Designing a minibinder against a molluscan protein-disulfide reductase

The chemical problem at this site was a mixture of surfaces. A tryptophan, a cysteine and a pair of prolines offered nonpolar area, but serines, exposed backbone and charged arginines lay close by. A binder had to cover the first kind of surface while accommodating the second. The target was a protein-disulfide reductase from a mollusc, possibly a single domain of it, and the binder was a helical protein of 73 residues.

Target sequence: MSNKIVEYLGGTVKGNNGSNFVSTESFTGSGKVVGLYFSAHWCPPCRSFTPELARKYTKYKQQYPSFEIVFVSSDRSENDFDSYFSEMPWLALPFNEEGKKNKLMAQFGVRGIPALVILNGETGKVISKDGRADTASETYPTRWKLQ

Starting binder: MEERIYREFLEDFREFLKEEGDEEGLKVLEELIKKLADVPYESPKGKRLREKVFKLYFRYVERFFEFMMRKAQ

Predicted structure:
């Protein structure tokens, strides 16, 4: 394991068009920021927040290429996961990684969704547990230390 | 597909409130469900009603999430 995010997510994650995989090391390390987005298709506040986050993500990536989001699903079937993930422009923990999902939820105290946890991309230390609320403020790039 | 998933959520949320014994919350939800049934999903009134459901849901986020995780097992 080359960094803490690789320990959390494994060596690869699912790419944004569903059939490709992305090396976890490619978006982690020094100067990187990783958002863990805990969400599910069945969750109405998630359904409202996801399009808004996607719009902001497009802007974020344009201005801050060091930032990445990884969807961590609480969907009950792979079909629901695939359908929901198809609406997202970021990356995802594969649906079959339930053990990793459970460890992450316990590690970061995620007790409800949607939740957005912002991590230092090298150390895995929490920058913010209130990423959803952070995105409602114009100060989120500074708060998240985006570069 | 979004409307169908939302209706499934309403059924789960109703079930949750019944199990919690939250008579006031259940009464509010039942009235909102009735009103939602009378309007198109994508109408302005439909959106406002769904926002009211969201405000109600926000009071229960953690407990409802636990309820949903139990159903998944």
């Amino acid at each position: 394991m080359s960094n803490k995010i690789v320990e959390y997510l494994g060596g690869t994650v699912k790419g944004n068009n569903g059939s490709n995989f992305v090396s976890t090391e490619s978006f982690t390390g020094s100067g990187k920021v990783v958002g863990l987005y805990f969400s599910a298709h069945w969750c109405p506040p998630c359904r409202s927040f996801t399009p808004e986050l996607a719009r902001k993500y497009t802007k974020y990536k344009q201005q801050y290429p060091s930032f990445e989001i990884v969807f961590v699903s609480s969907d009950r079937s792979e079909n629901d996961f695939d359908s929901y993930f198809s609406e997202m422009p970021w990356l995802a923990l594969p649906f079959n990684e339930e053990g990793k999902k459970n460890k992450l939820m316990a590690q970061f105290g995620v007790r409800g969704i949607p939740a957005l946890v912002i991590l230092n991309g090298e150390t895995g230390k929490v920058i913010s547990k209130d990423g959803r609320a952070d995105t409602a403020s114009e100060t989120y790039p500074t708060r998240w230390k985006l570069q | 597909m979004e409307e169908r998933i939302y209706r499934e959520f309403l059924e789960d949320f109703r079930e949750f409130l019944k199990e919690e014994g939250d008579e006031e919350g259940l009464k509010v939800l039942e009235e909102l469900i009735k009103k939602l049934a009378d309007v198109p999903y994508e109408s302005p009134k439909g959106k406002r009603l769904r926002e009211k459901v969201f405000k109600l849901y926000f009071r229960y986020v953690e407990r409802f999430f636990e309820f949903m995780m139990r159903k998944a097992q």

No binding measurements enter this account; every structure and every effect was predicted. All replacements were in the binder, and each mutant was made from, and compared with, the best design so far, called the template.

In the starting model, the binder's first helix lay against the target's H41, P44 and R47. Its third helix ran past the target's P45, W42 and the loop from R111 to I113, and its tail reached the target's R76.

1. M1S changed the binder's first residue, which only grazed the target's H41 and S83. The prediction was essentially unchanged, and the template stayed. The serine made no lasting contact, suggesting that the methionine's light touch had contributed little.

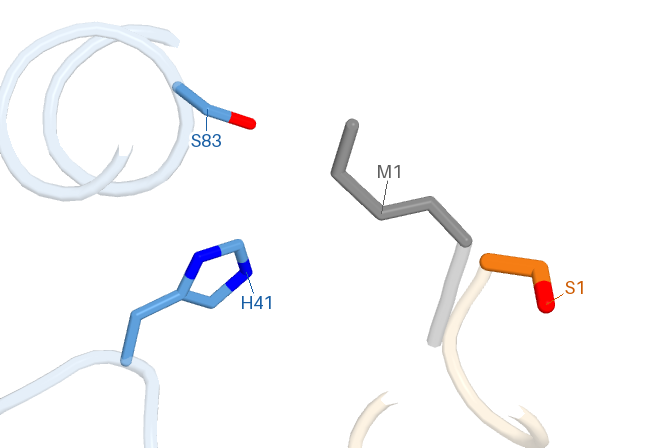
M1S is shown with target H41 and S83, with the old side chain in gray, the new one in orange and the target's residues in blue. The close-ups each come from a single predicted structure, whose polar contacts are dashed; a bond that most other predictions lack is treated as absent in the text.

2. Y57W+M68Y enlarged two residues of the third helix, which rested on the target's P45 and W42 respectively. This mutant was predicted to bind worse and was dropped. It could not be placed on the target with confidence, so its contacts were unknown. Either larger ring might have crowded the interface.

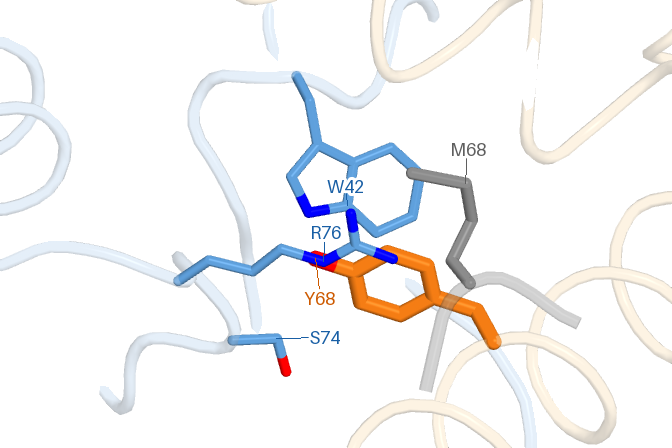
M68Y is shown with target W42, S74 and R76.

3. F65Y+A72P altered the third helix and the tail. F65 sat among the target's W42, S74, M105 and R111 to I113, while A72 leaned on the target's R76. The predicted effect was strongly positive, and this became the template. Y65 kept much of the packing and hydrogen-bonded to the target's S74. The backbones of binder P72 and K71 bonded to R76, binder Q73 bonded to that arginine's backbone, and binder M69 settled on S74. The hydroxyl plausibly satisfied a polar group beside the ring, and proline may have steadied the tail, but their shares could not be separated.

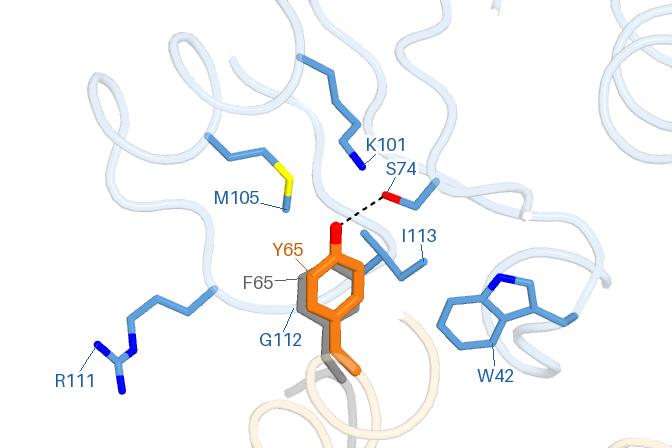
F65Y is shown with target W42, S74, M105 and I113 among its neighbors.

4. E62P+P72Y replaced a third-helix glutamate that formed a salt bridge with the target's R111, along with the tail proline bonded to the target's R76. It came out far behind in the prediction and was discarded. P62 hardly reached R111, and although Y72 lay against R76, the backbone bonds from binder positions 71 and 72 were gone. New salt bridges from the first helix to the target's D80 and R76 did not compensate. Proline lacks a backbone NH, so it may also have disturbed the helix.

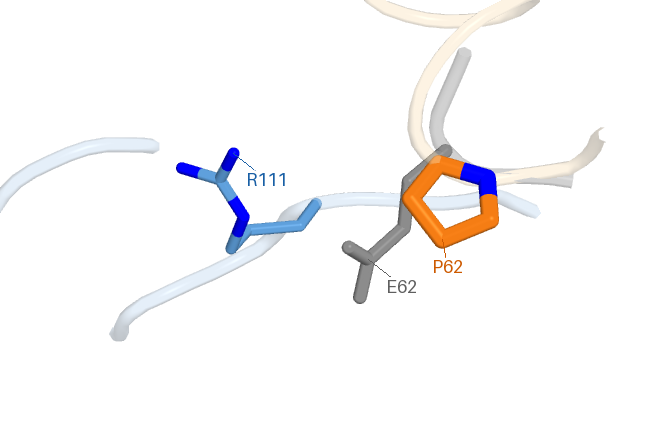
E62P is shown with target R111.

5. M1L+F58G changed the first residue, now without a regular partner, and a third-helix phenylalanine lying on the target's P45. The predicted effect was negative, so the template stood. Neither new residue held a contact. Glycine was the likelier cause, since it removed a ring from the proline surface and tends to loosen helices.

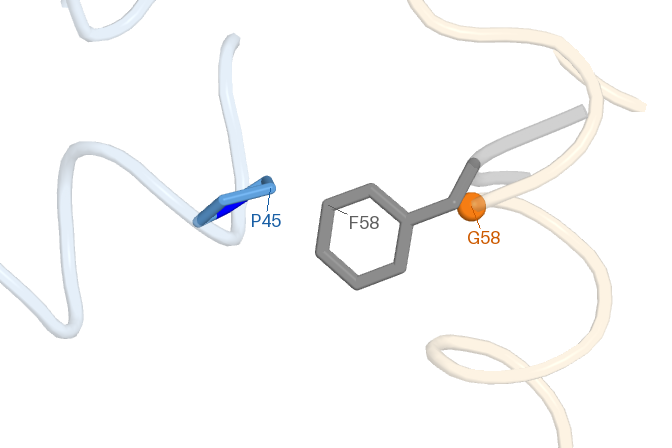
F58G is shown with target P45.

6. I5L exchanged one isomer for another in the first helix, where isoleucine touched the target's H41 and R47. The mutant was predicted to bind worse and was not kept. Leucine touched the same residues, so the contacts did not explain the loss.

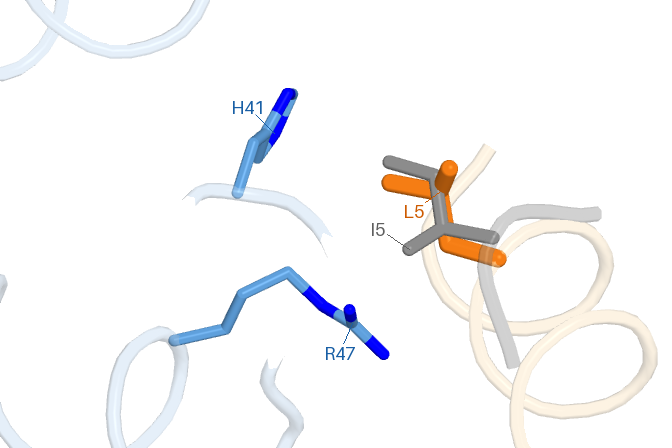
I5L is shown with target H41 and R47.

7. E62P+P72F revisited the glutamate paired with the target's R111 and the proline bonded to the target's R76. The predicted effect was strongly negative, and the template remained. As in mutant 4, the salt bridge vanished, the new ring lay on R76, and binder K71 lost its hold on that arginine. The tyrosine hydroxyl was thus probably not the earlier trouble, though the costs at positions 62 and 72 remained entangled.

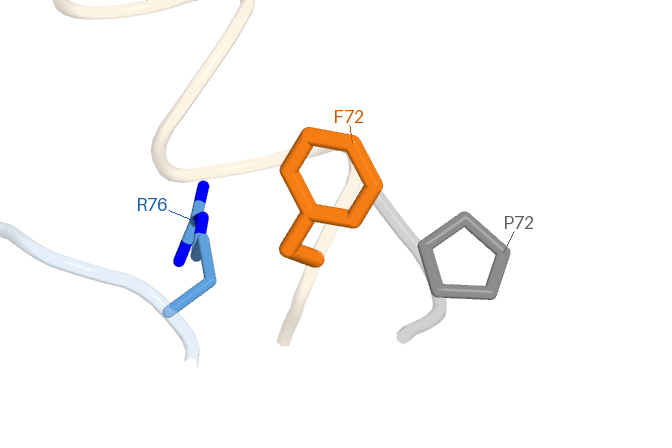
P72F is shown with target R76.

8. M68L replaced a third-helix methionine that lay on the target's W42 and bonded through its backbone to the target's R76. In the prediction it fell far behind, and it was set aside. No reliable bound arrangement emerged, as had happened with the mutant carrying tyrosine here. A slender, flexible side chain may fit beside W42 where a branched or aromatic one does not, although this remained a guess.

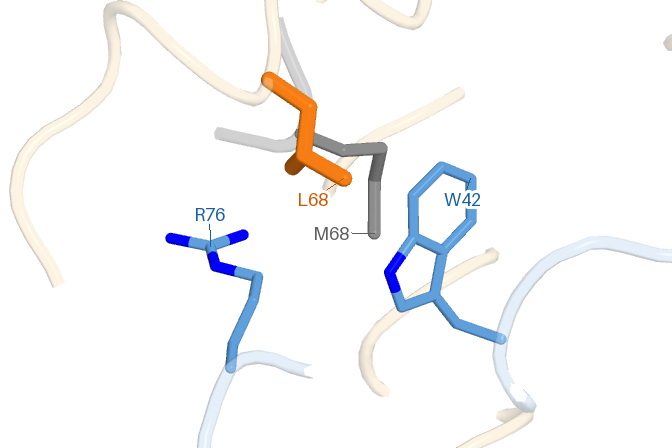
M68L is shown with target W42 and R76.

9. E62R+Y65L reversed the charge facing the target's R111 and exchanged the tyrosine that contacted the target's W42, S74, M105 and I113. The mutant was predicted to bind much worse and went no further. R62 still lay along R111 and made a backbone-to-backbone hydrogen bond with it, but the salt bridge was gone. L65 kept W42 and I113 while losing S74 and M105. Charge repulsion and a less well filled hollow could both have contributed.

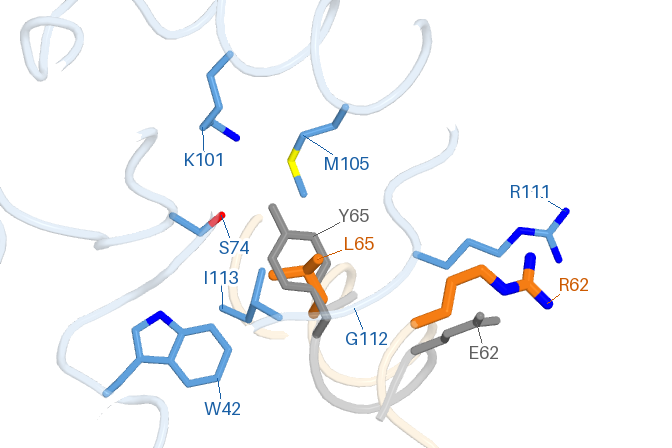
Y65L and E62R are shown with target W42, S74, M105, R111 and I113 among their neighbors.

10. K35E+Y65F changed a second-helix lysine with no regular target contact and removed the hydroxyl bonded to the target's S74. The prediction put it far behind the template, which stayed. F65 packed on the same residues as tyrosine but lacked the hydrogen bond, and a new salt bridge from binder E66 to the target's R111 did not make up the difference. E35 made no lasting contact either, so the missing hydroxyl was the likelier cause, though the charge reversal could have mattered too.

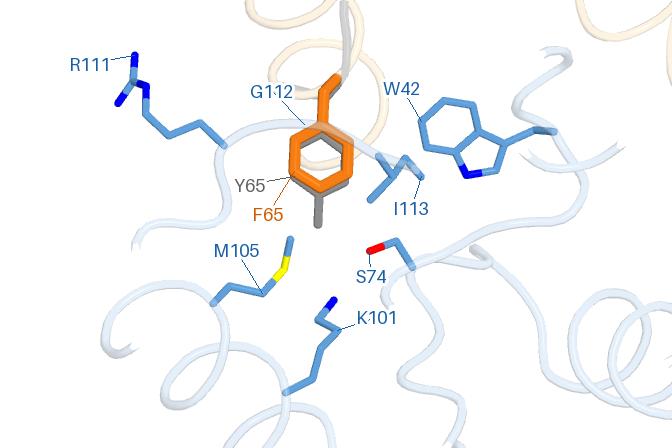
Y65F is shown with target W42, S74, M105 and I113 among its neighbors.

11. E2D+M69L shortened the first-helix acid paired with the target's R47 and replaced the third-helix methionine lying on the target's S74. The predicted effect was large and negative, and neither replacement was retained. D2 lost the salt bridge, presumably for lack of reach, while L69 left S74 and only brushed the target's R76 and K101. Either loss could have been responsible.

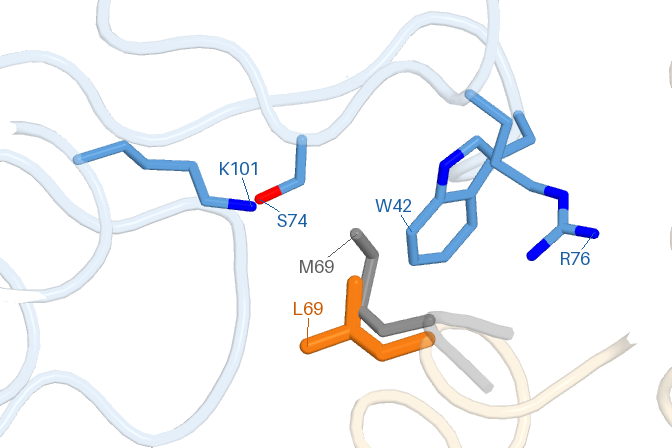
M69L is shown with target W42, S74, R76 and K101.

12. F54N+F58Y changed two third-helix phenylalanines, which rested on the target's P44 and P45 respectively. This mutant came out far ahead in the prediction and became the template. N54 lay on P45, while Y58 covered the target's P45 and P114 and hydrogen-bonded to its R132. Binder Y57 gained a contact with the target's C43 and a hydrogen bond to the backbone of its I113, and binder Y6 touched P44. The added hydroxyl offered one explanation, and the smaller residue at 54 may have let the helix settle differently; neither was tested alone.

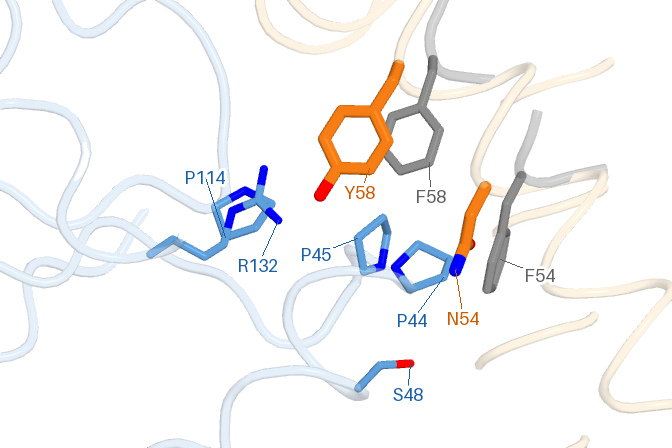
F58Y and F54N are shown with target P44, P45, S48, P114 and R132.

13. Y6L replaced that first-helix tyrosine on the target's P44. The mutant was predicted to bind better, and it took over as the template. L6 itself held no target contact, but binder Y57 now reached P44 and binder Q73 packed against the target's R76. Removing the ring may have made room for a better-placed neighbor.

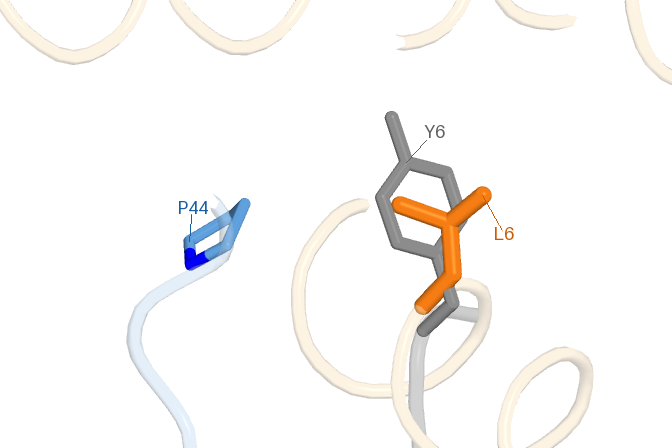
Y6L is shown with target P44.

14. Y57N replaced the tyrosine that spanned the target's C43, P44 and P45 and bonded to the backbone of its I113. The predicted effect was sharply negative, so tyrosine stayed. N57 scarcely met P45, and binder Y58 lost the target's P114; a new bond from binder N54 to the target's S48 was not enough. Asparagine was probably too short both to cover the prolines and to reach the backbone.

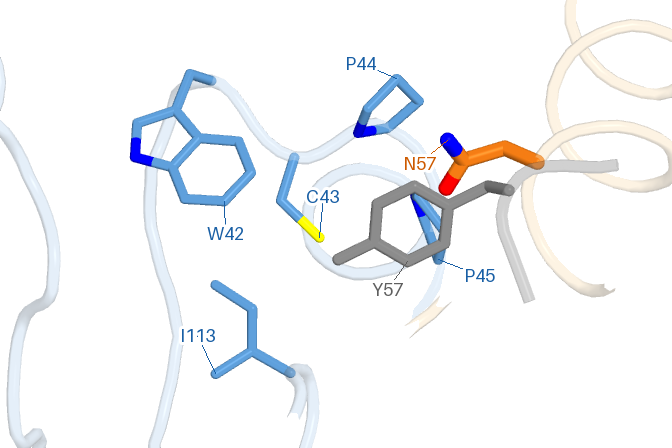
Y57N is shown with target W42, C43, P44, P45 and I113.

15. Y58Q+Q73R exchanged the tyrosine contacting the target's P45, P114 and R132, and the terminal glutamine lying on the target's R76. It was predicted to bind far worse and was dropped. Q58 only skimmed P45 and R132, R73 hardly met R76, and binder Y57 lost the target's P44. Together with the earlier glycine, this suggested that position 58 needed a ring, although placing arginine beside arginine may also have hurt.

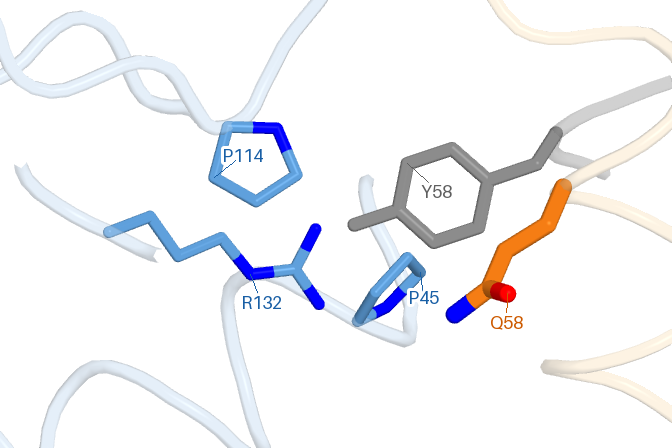
Y58Q is shown with target P45, P114 and R132.

16. F9H+F64Y made two rings more polar: F9 of the first helix lay on the target's P44, and F64 of the third on the target's W42. The mutant came out behind in the prediction, leaving the template in place. H9 shifted from P44 to W42, while Y64 stayed on W42. Neither hydrogen-bonded to the target, so the added polarity may have gone unrewarded.

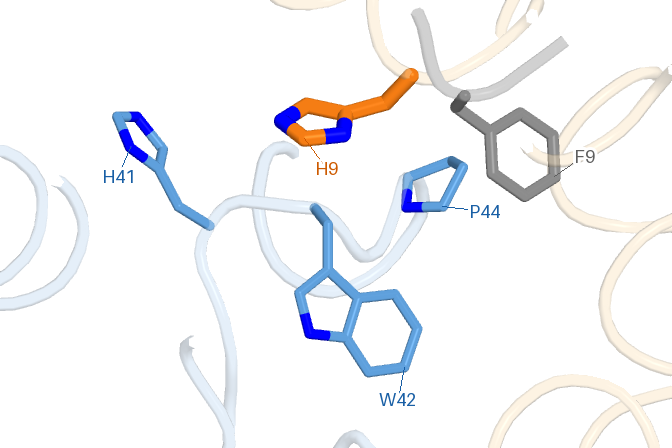
F9H is shown with target H41, W42 and P44.

17. Y65H+M69Q replaced the tyrosine bonded to the target's S74 and the methionine now lying across the target's W42, S74 and R76. The predicted effect was about neutral, and the template was retained. H65 preserved most of the packing and the S74 bond, while Q69 hydrogen-bonded to the backbone of S74 and to the target's K101. A ring with a polar group therefore seemed to suit position 65, though the glutamine's bonds could have masked some loss.

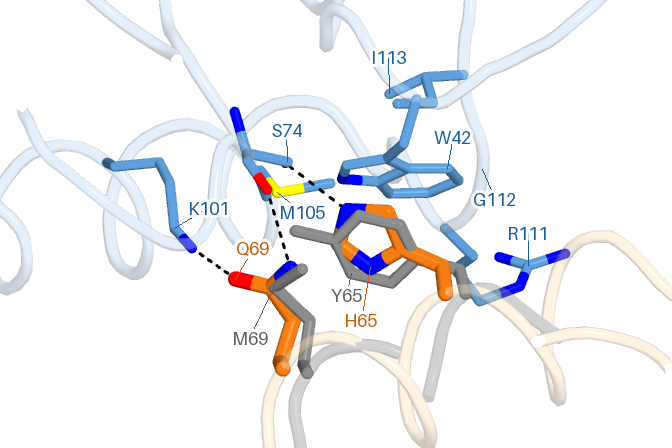
Y65H and M69Q are shown with target W42, S74, K101, M105 and I113 among their neighbors.

The best design overall was mutant 13, carrying Y6L+F54N+F58Y+F65Y+A72P. It was predicted to bind far better than the starting design, with a confidently modelled interface.

Final binder: MEERILREFLEDFREFLKEEGDEEGLKVLEELIKKLADVPYESPKGKRLREKVNKLYYRYVERFYEFMMRKPQ

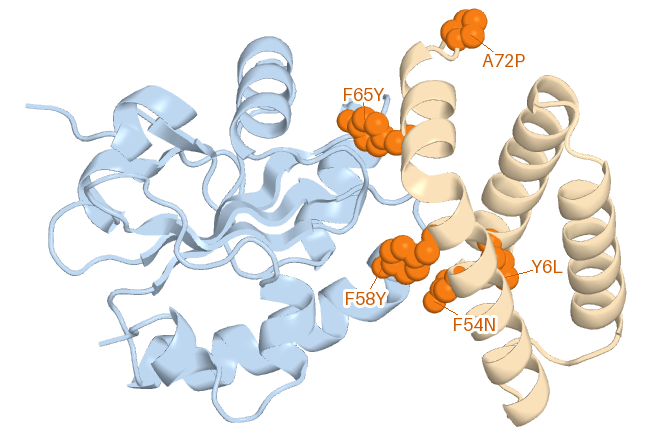
The whole final complex is shown with the target in pale blue, the binder in pale orange and the side chains that differ from the start as orange spheres.

What the predictions favored at this site, above all, was a set of third-helix rings that both packed and hydrogen-bonded. Binder Y57 covered the target's C43 to P45 and reached the I113 backbone, Y58 covered P45 and P114 and reached R132, and Y65 lay among W42, M105 and I113 and reached S74. Histidine appeared tolerable at 65, at least alongside Q69.

Around these, the predictions favored methionine at binder position 68 and phenylalanine at 64 against the target's W42, phenylalanine at 9 against its P44, and isoleucine at 5 against its H41 and R47. Leucine was preferred to tyrosine at 6, and asparagine served at 54. The best designs also kept glutamates at 2 and 62 facing the target's R47 and R111, a long unbranched side chain at 69, and proline at 72 with the tail backbone bonded to the target's R76, though these were tested only in combinations.

The predictions argued against removing the rings at binder positions 57, 58 or 65, losing the bond to the target's S74, putting leucine at 5 or 68, placing proline or positive charge at 62, and adding polar groups where they found no partner.